A binder for this site on the MafI family immunity protein from Actinomycetes faces a mixed chemical problem. Aromatic and aliphatic side chains lie among acidic and basic ones, so it has to cover greasy surface without burying charges that lack a partner. All structures and binding effects here are predicted by computation, and none is measured.

Target sequence: MTVDREALQAGWSRTRGHLDTARARLAGRPGIDLSVTLDFLERNELGLAFDCLVDLGGDHDAPLAFWQDLDRAARDMRLYSDALHKPHLTSTDLCRRRLAAASEQG

Starting minibinder, 65 residues: MSEKNLTPDEQIAERAKIALEAFKKLKEFAEKTDDPEAVEKEFEKVMEYINAHSENALELFEKVF

Backbone model:
């Protein structure tokens, strides 16, 4: 079994890009604390950063584009699959619900 | 015990514990199973996890294997 570290780094960069874009959509909003999200992103804990952003987006009624960014990240990270991602089940369920609700408005 | 009561360091440690258990389980399966296709299928699940959970997960995988 051989792990391609460069391919992993490329995938992590794509996921980080989506998470950074979503995070940026919340910047400047009163009452939003991004410090924990930024800490997880800096440490390349992309799944934990995703969890934080889902909570913030729900608490602050984030726009459709925010949920589209998170959906792209979750798909890149394969968080909707069944395997080892039980810690993210609540967050992925919330993201899918918010995305669907926002898309119906649109 | 709840994730929302954990510090960032504690959340990372909890995720590392889950990953380590999964990697050890894969190693045991590969040692006991004489079916390369089944082993490859289980390995792909581990790779999905590493893809989502960073260099820390990769380092743990390499320690187990």
């Amino acid at each position: 079994m051989t792990v391609d570290r460069e391919a992993l780094q490329a995938g992590w960069s794509r996921t980080r890009g989506h998470l950074d874009t979503a995070r940026a959509r919340l910047a400047g909003r009163p009452g939003i604390d991004l410090s924990v999200t930024l800490d997880f992103l800096e440490r390349n804990e992309l799944g934990l950063a995703f969890d934080c952003l889902v909570d913030l987006g729900g608490d602050h009624d984030a726009p459709l584009a925010f949920w589209q960014d998170l959906d792209r990240a979750a798909r890149d990270m394969r968080l909707y699959s069944d395997a080892l991602h039980k810690p993210h089940l609540t967050s992925t369920d919330l993201c899918r619900r918010r995305l669907a609700a926002a898309s119906e408005q649109g | 015990m709840s994730e929302k009561n954990l510090t960032p360091d504690e959340q990372i440690a909890e995720r590392a514990k889950i990953a380590l258990e999964a990697f050890k389980k894969l190693k045991e399966f590969a040692e006991k199973t004489d079916d390369p296709e089944a082993v490859e299928k289980e390995f792909e699940k581990v790779m999905e996890y590493i893809n989502a959970h960073s260099e820390n997960a990769l380092e743990l995988f390499e320690k187990v294997f």

The binder has three helices. In the first, Pro8, Gln11 and Ile12 gather around target Phe40, while Asp9 and Arg15 pair with the target's Arg43 and Asp51. The second helix hydrogen-bonds through its backbone to target Trp12 and Gly47, and the third lies against target Val3, Arg5 and Leu8. Each swap below changes the binder and is compared with the working design, the best one so far.

## Step 1: N51L

The binder with N51L is predicted to be a hit comparable to the starting design. In helix 2, leucine keeps asparagine's backbone hydrogen bond to target Trp12 and adds contact with target Val3 and Leu8. The binder shifts, however, and its Ile50 and Ala52 lose contacts, which may cancel the gain. Asn51 stays.

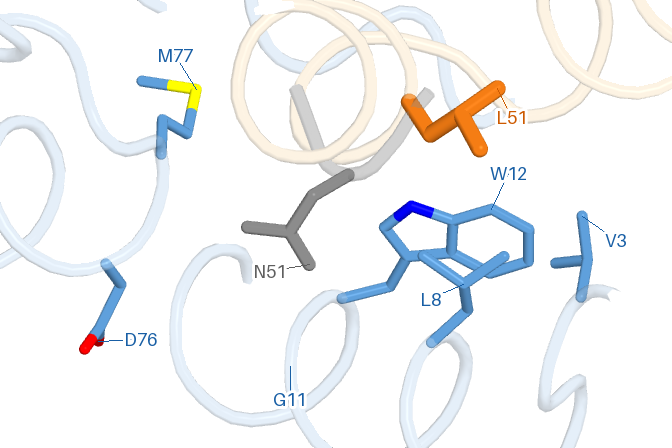
N51L beside target Val3, Leu8 and Trp12, with the old side chain gray, the new one orange and target residues blue. Here and below, any dashes link polar atoms that lie close in one sampled model; some don't hold up in repeat predictions, and the text doesn't count them.

## Step 2: R15E

When R15E is introduced, predicted binding is essentially unchanged. Glutamate in helix 1 still rests on target Leu48 and Pro87, but lacks arginine's salt bridge to target Asp51 and hydrogen bond to target His88. New hydrogen bonds from binder His53 and Asn56 may compensate. The swap is not kept.

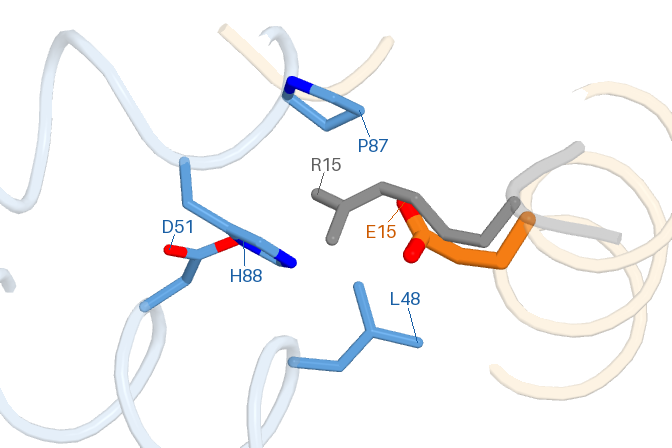
R15E with target Leu48, Asp51, Pro87 and His88.

## Step 3: R15H

In silico, the R15H variant's affinity is on par with the working design. Of arginine's contacts, histidine retains only target Leu48, while binder Leu26 gains target Met1. The salt bridge again looks dispensable in this background, but Arg15 remains.

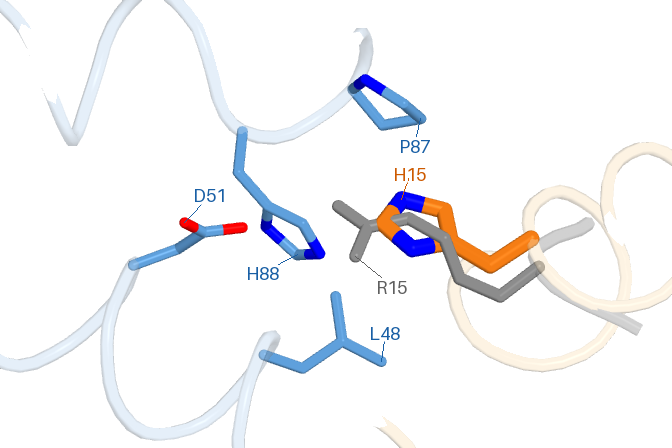
R15H near target Leu48, Asp51, Pro87 and His88.

## Step 4: I50F

I50F is predicted to make the binder more potent. Isoleucine in helix 2 touches target Leu8 and bonds through its backbone to target Trp12; phenylalanine instead meets target Pro87 as the binder repositions. Binder Phe29 and Glu42 also gain contacts, so the benefit may come from the new placement as much as from the ring. Phe50 is carried forward.

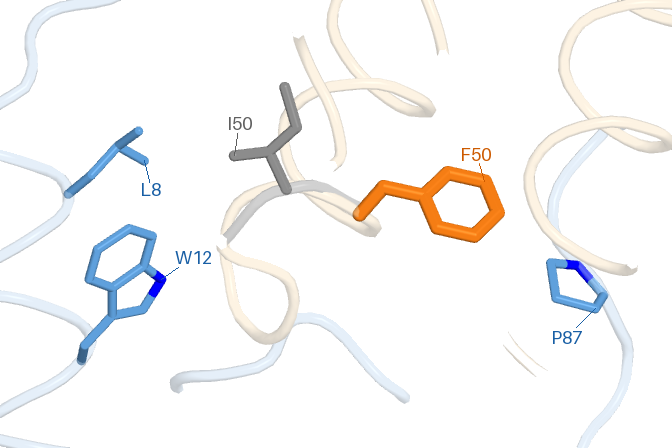
I50F with target Leu8, Trp12 and Pro87.

## Step 5: I18R

According to the structural model, I18R increases binding. Isoleucine in helix 1 sits against target Pro87, whereas arginine only grazes target Pro87 and Leu89. These contacts do not explain the gain. Arg18 joins the working design.

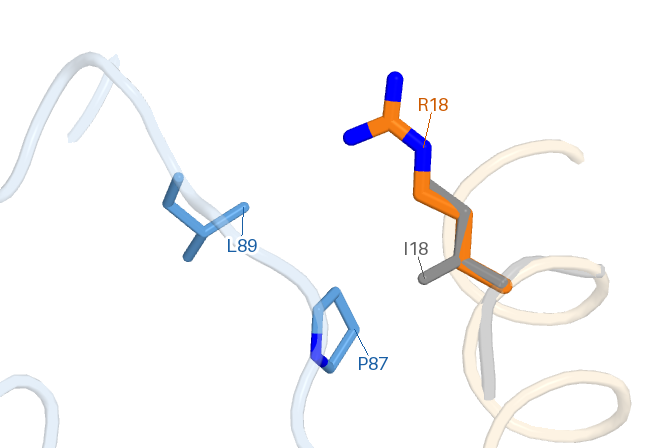
I18R beside target Pro87 and Leu89.

## Step 6: R15Y

The binder with R15Y is a weaker predicted hit than the working design. Tyrosine gives up arginine's contact with target Leu48 and salt bridge to target Asp51, lying instead on target Pro87 and His88. Since glutamate and histidine lose that bridge harmlessly, the bulky ring and the accompanying shift of the binder are likelier causes. Arg15 stays.

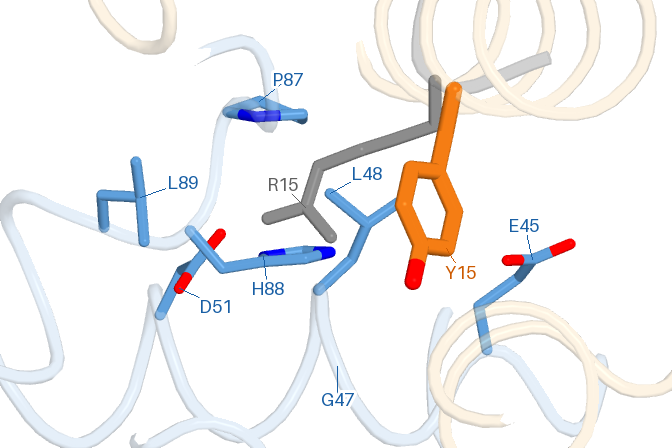
R15Y among target Leu48, Asp51, Pro87 and His88.

## Step 7: E3R

With E3R in the working design, computed binding improves. Glutamate in the binder's opening loop has no lasting partner, but arginine lies along target Asp51 and forms salt bridges with it and target Asp55. Replacing a like charge with an opposite one plausibly suits this acidic patch. The swap is kept.

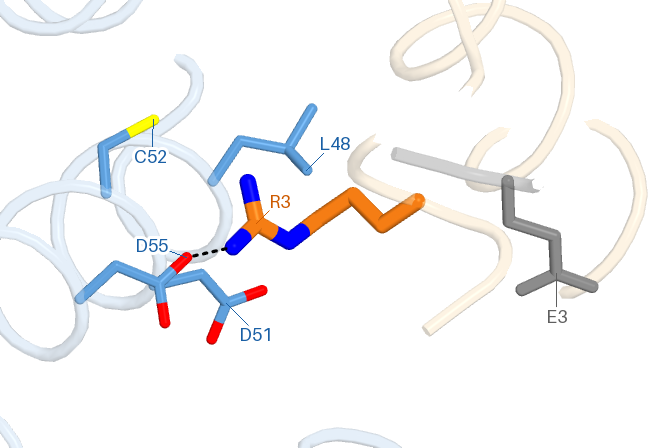
E3R with target Leu48, Asp51, Cys52 and Asp55.

## Step 8: Q11R

The Q11R variant's modelled affinity declines sharply. Like glutamine, arginine in helix 1 touches target Phe40 and Leu48, but the binder moves, and its Arg3 loses both packing against target Asp51 and the bridge to target Asp55. A longer, charged side chain may interfere with that pairing. Gln11 is retained.

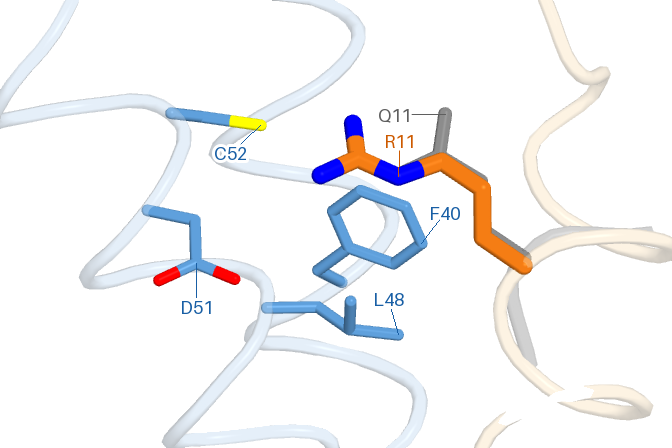
Q11R near target Phe40, Leu48 and Asp51.

## Step 9: N56P

N56P renders the binder far less potent in the prediction. Neither residue at this helix 3 position holds a consistent target contact, so the contacts offer no explanation. Proline lacks an amide hydrogen and restricts the backbone, which might distort the binder locally. The swap is dropped.

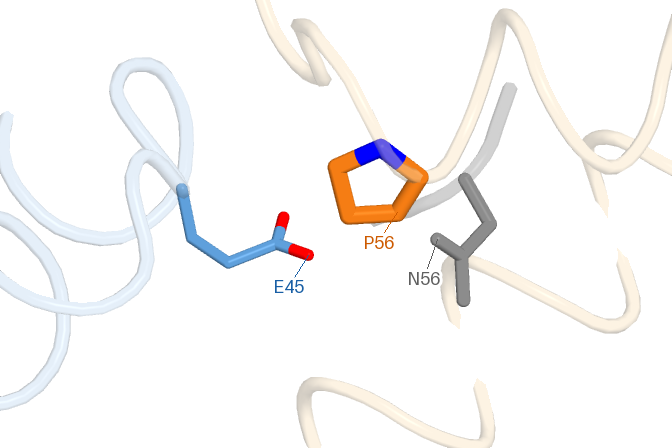
N56P with target Glu45.

## Step 10: H53Y

In the model, H53Y greatly decreases binding. Histidine, at the end of helix 2, lies against target Trp12 and Asn44 and hydrogen-bonds to the latter; tyrosine merely brushes target Asn44 and Glu45. Binder Arg15 also switches its salt bridge from target Asp51 to Glu45. The larger ring seems a poor match for this polar spot, and His53 stays.

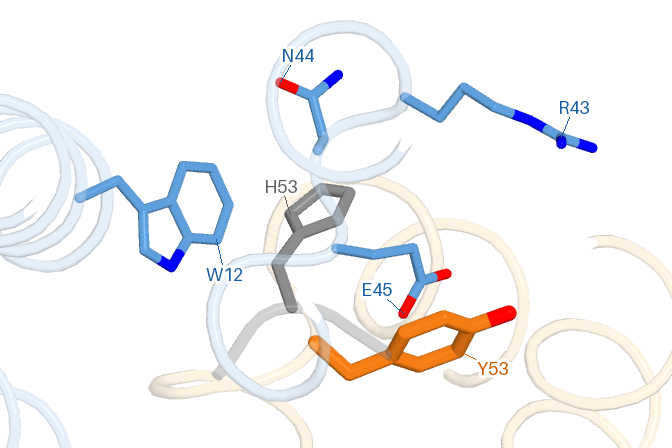
H53Y beside target Trp12, Asn44 and Glu45.

## Step 11: R3K

The binder with R3K is expected to be a weaker hit. Lysine preserves the salt bridge to target Asp51 but loses the packing there and the bridge to target Asp55. Charge alone appears insufficient: arginine's broad guanidinium group is probably better at spanning both carboxylates. Arg3 remains.

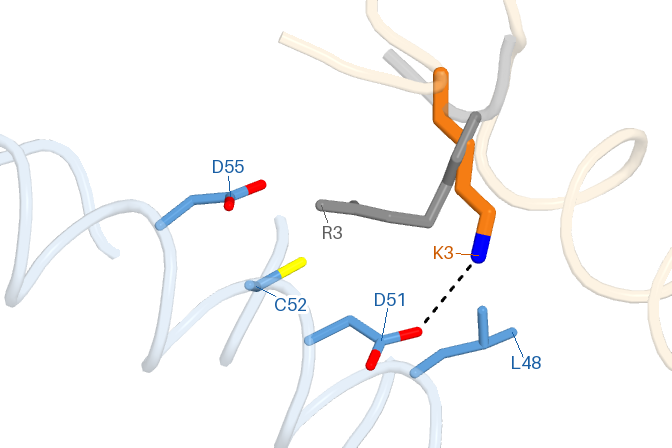
R3K near target Asp51 and Asp55.

## Step 12: F50L

When F50L is introduced, predicted binding is greatly weakened. In the current working design, Phe50 sits on target Leu8, with a backbone hydrogen bond to target Trp12. Leucine keeps both and adds target Val3, so lost contacts are not the explanation. With isoleucine also inferior, the ring's size or shape may matter. Phe50 stays.

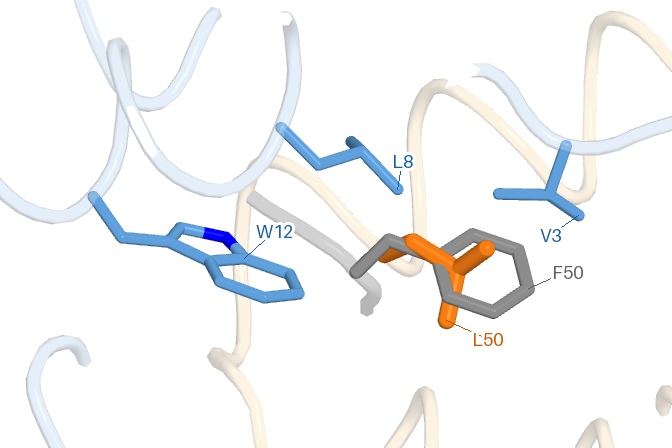
F50L with target Val3, Leu8 and Trp12.

## Step 13: N51M, A52Q and S54G

In silico, the variant combining N51M, A52Q and S54G has improved affinity. Methionine loses asparagine's hydrogen bond to the backbone of target Met77 but lies against target Met77 and Arg78. Glutamine keeps alanine's backbone bonds to target Leu46 and Gly47, adds its own bond to the Met77 backbone, and touches target Met77 and Leu79. In the following binder loop, glycine, like serine, makes only slight contact.

The binder also shifts, pairing its Glu44 with target Arg78 and its His53 with target Glu45. Fuller coverage around target Met77 may explain the gain, but no single swap can be credited. All three are carried forward.

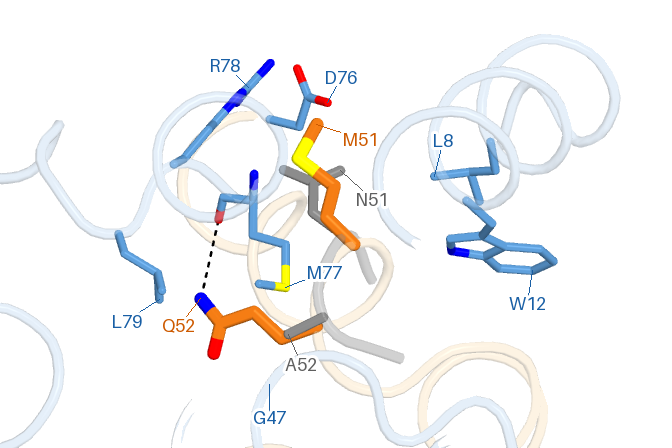
A52Q and N51M with target Gly47, Met77, Arg78 and Leu79.

## Step 14: H53V

H53V is predicted to leave the binder much less potent. Histidine now packs against and hydrogen-bonds to target Glu45, while valine hardly reaches it, and binder Glu55 loses its bond to target Asn44. Together with the tyrosine result, this suggests a need for a compact ring that can hydrogen-bond. His53 is retained.

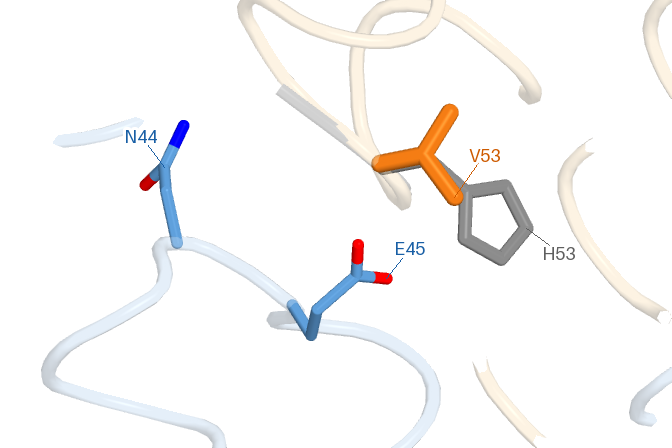
H53V beside target Asn44 and Glu45.

## Step 15: M51F

According to the model, M51F decreases binding. Phenylalanine keeps methionine's contacts with target Met77 and Arg78 and adds target Leu8. However, binder Gln52 and Glu55 lose their hydrogen bonds to target Met77 and Asn44, respectively, so the rigid ring may displace its neighbours. Met51 stays.

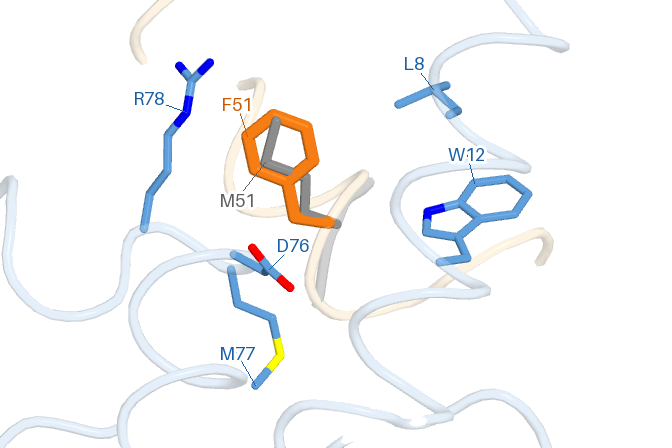
M51F among target Leu8, Met77 and Arg78.

## Step 16: F43W

The binder with F43W is a far weaker predicted hit. Phenylalanine in helix 2 covers target Met1, Thr2 and Val3. Tryptophan loses Thr2, and binder Glu62 loses its salt bridge to target Arg5. The indole may be too large to fit against the target's N-terminus. The swap is dropped.

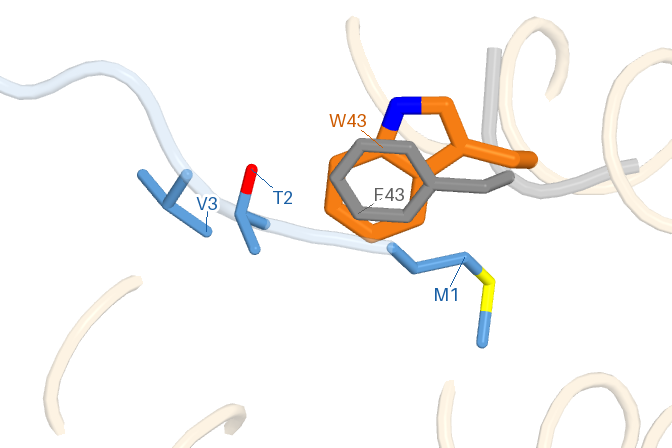
F43W with target Met1, Thr2 and Val3.

## Step 17: R15V, E40Y and F43I

When R15V, E40Y and F43I enter together, computed binding weakens. Valine keeps target Leu48 but loses the bridge to target Asp51. In helix 2, tyrosine lacks even glutamate's glancing contact with target Met1, and isoleucine holds Met1 but releases target Thr2 and Val3. Binder Leu26, Phe61 and Phe65 also let go of that N-terminal segment. Poorer packing there is a plausible cause, though the swaps cannot be separated. None is kept.

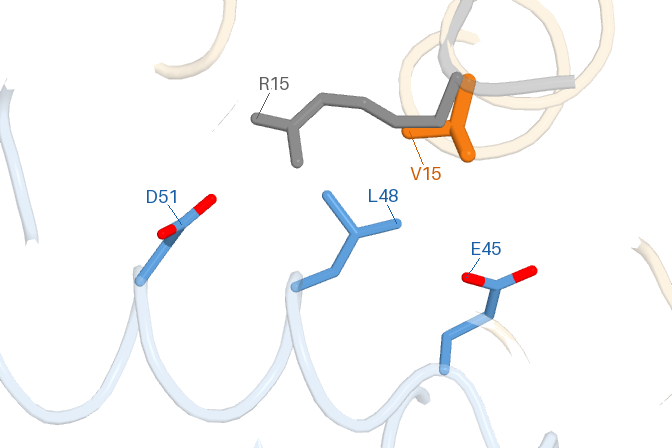
R15V near target Glu45, Leu48 and Asp51.

## The resulting design

The overall best design carries E3R, I18R, I50F, N51M, A52Q and S54G. It is predicted to bind far better than the start, and its interface is modelled with confidence.

Final sequence: MSRKNLTPDEQIAERAKRALEAFKKLKEFAEKTDDPEAVEKEFEKVMEYFMQHGENALELFEKVF

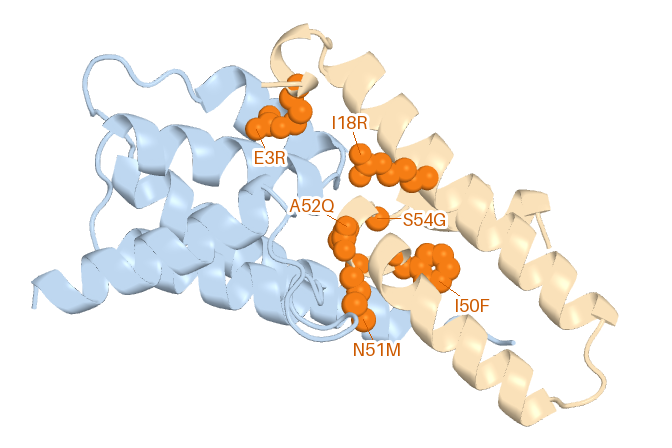
The whole final complex, with the target pale blue, the binder pale orange and side chains that differ from the start as orange spheres.

## What this target wants

The predictions favor arginine at binder position 3, spanning target Asp51 and Asp55, with binder Pro8, Gln11 and Ile12 over target Phe40. They favor phenylalanine at binder positions 43 and 50, against the target's largely hydrophobic N-terminal surface, and histidine at 53, facing target Glu45. Binder Met51, Gln52 and Gly54 are favored as a set, the first two covering the region around target Met77. Arginine is preferred to isoleucine at binder position 18 for unclear reasons, while position 15 accepts glutamate or histidine, at least in the starting background.

On the binder, the predictions argue against tyrosine at 15 or 53, tryptophan at 43, phenylalanine at 51, arginine at 11 and proline at 56. They also disfavor valine at 53 and even the conservative choices of lysine at 3 and leucine at 50. Added bulk deserves particular caution where it may disturb the salt bridges and hydrogen bonds of other residues.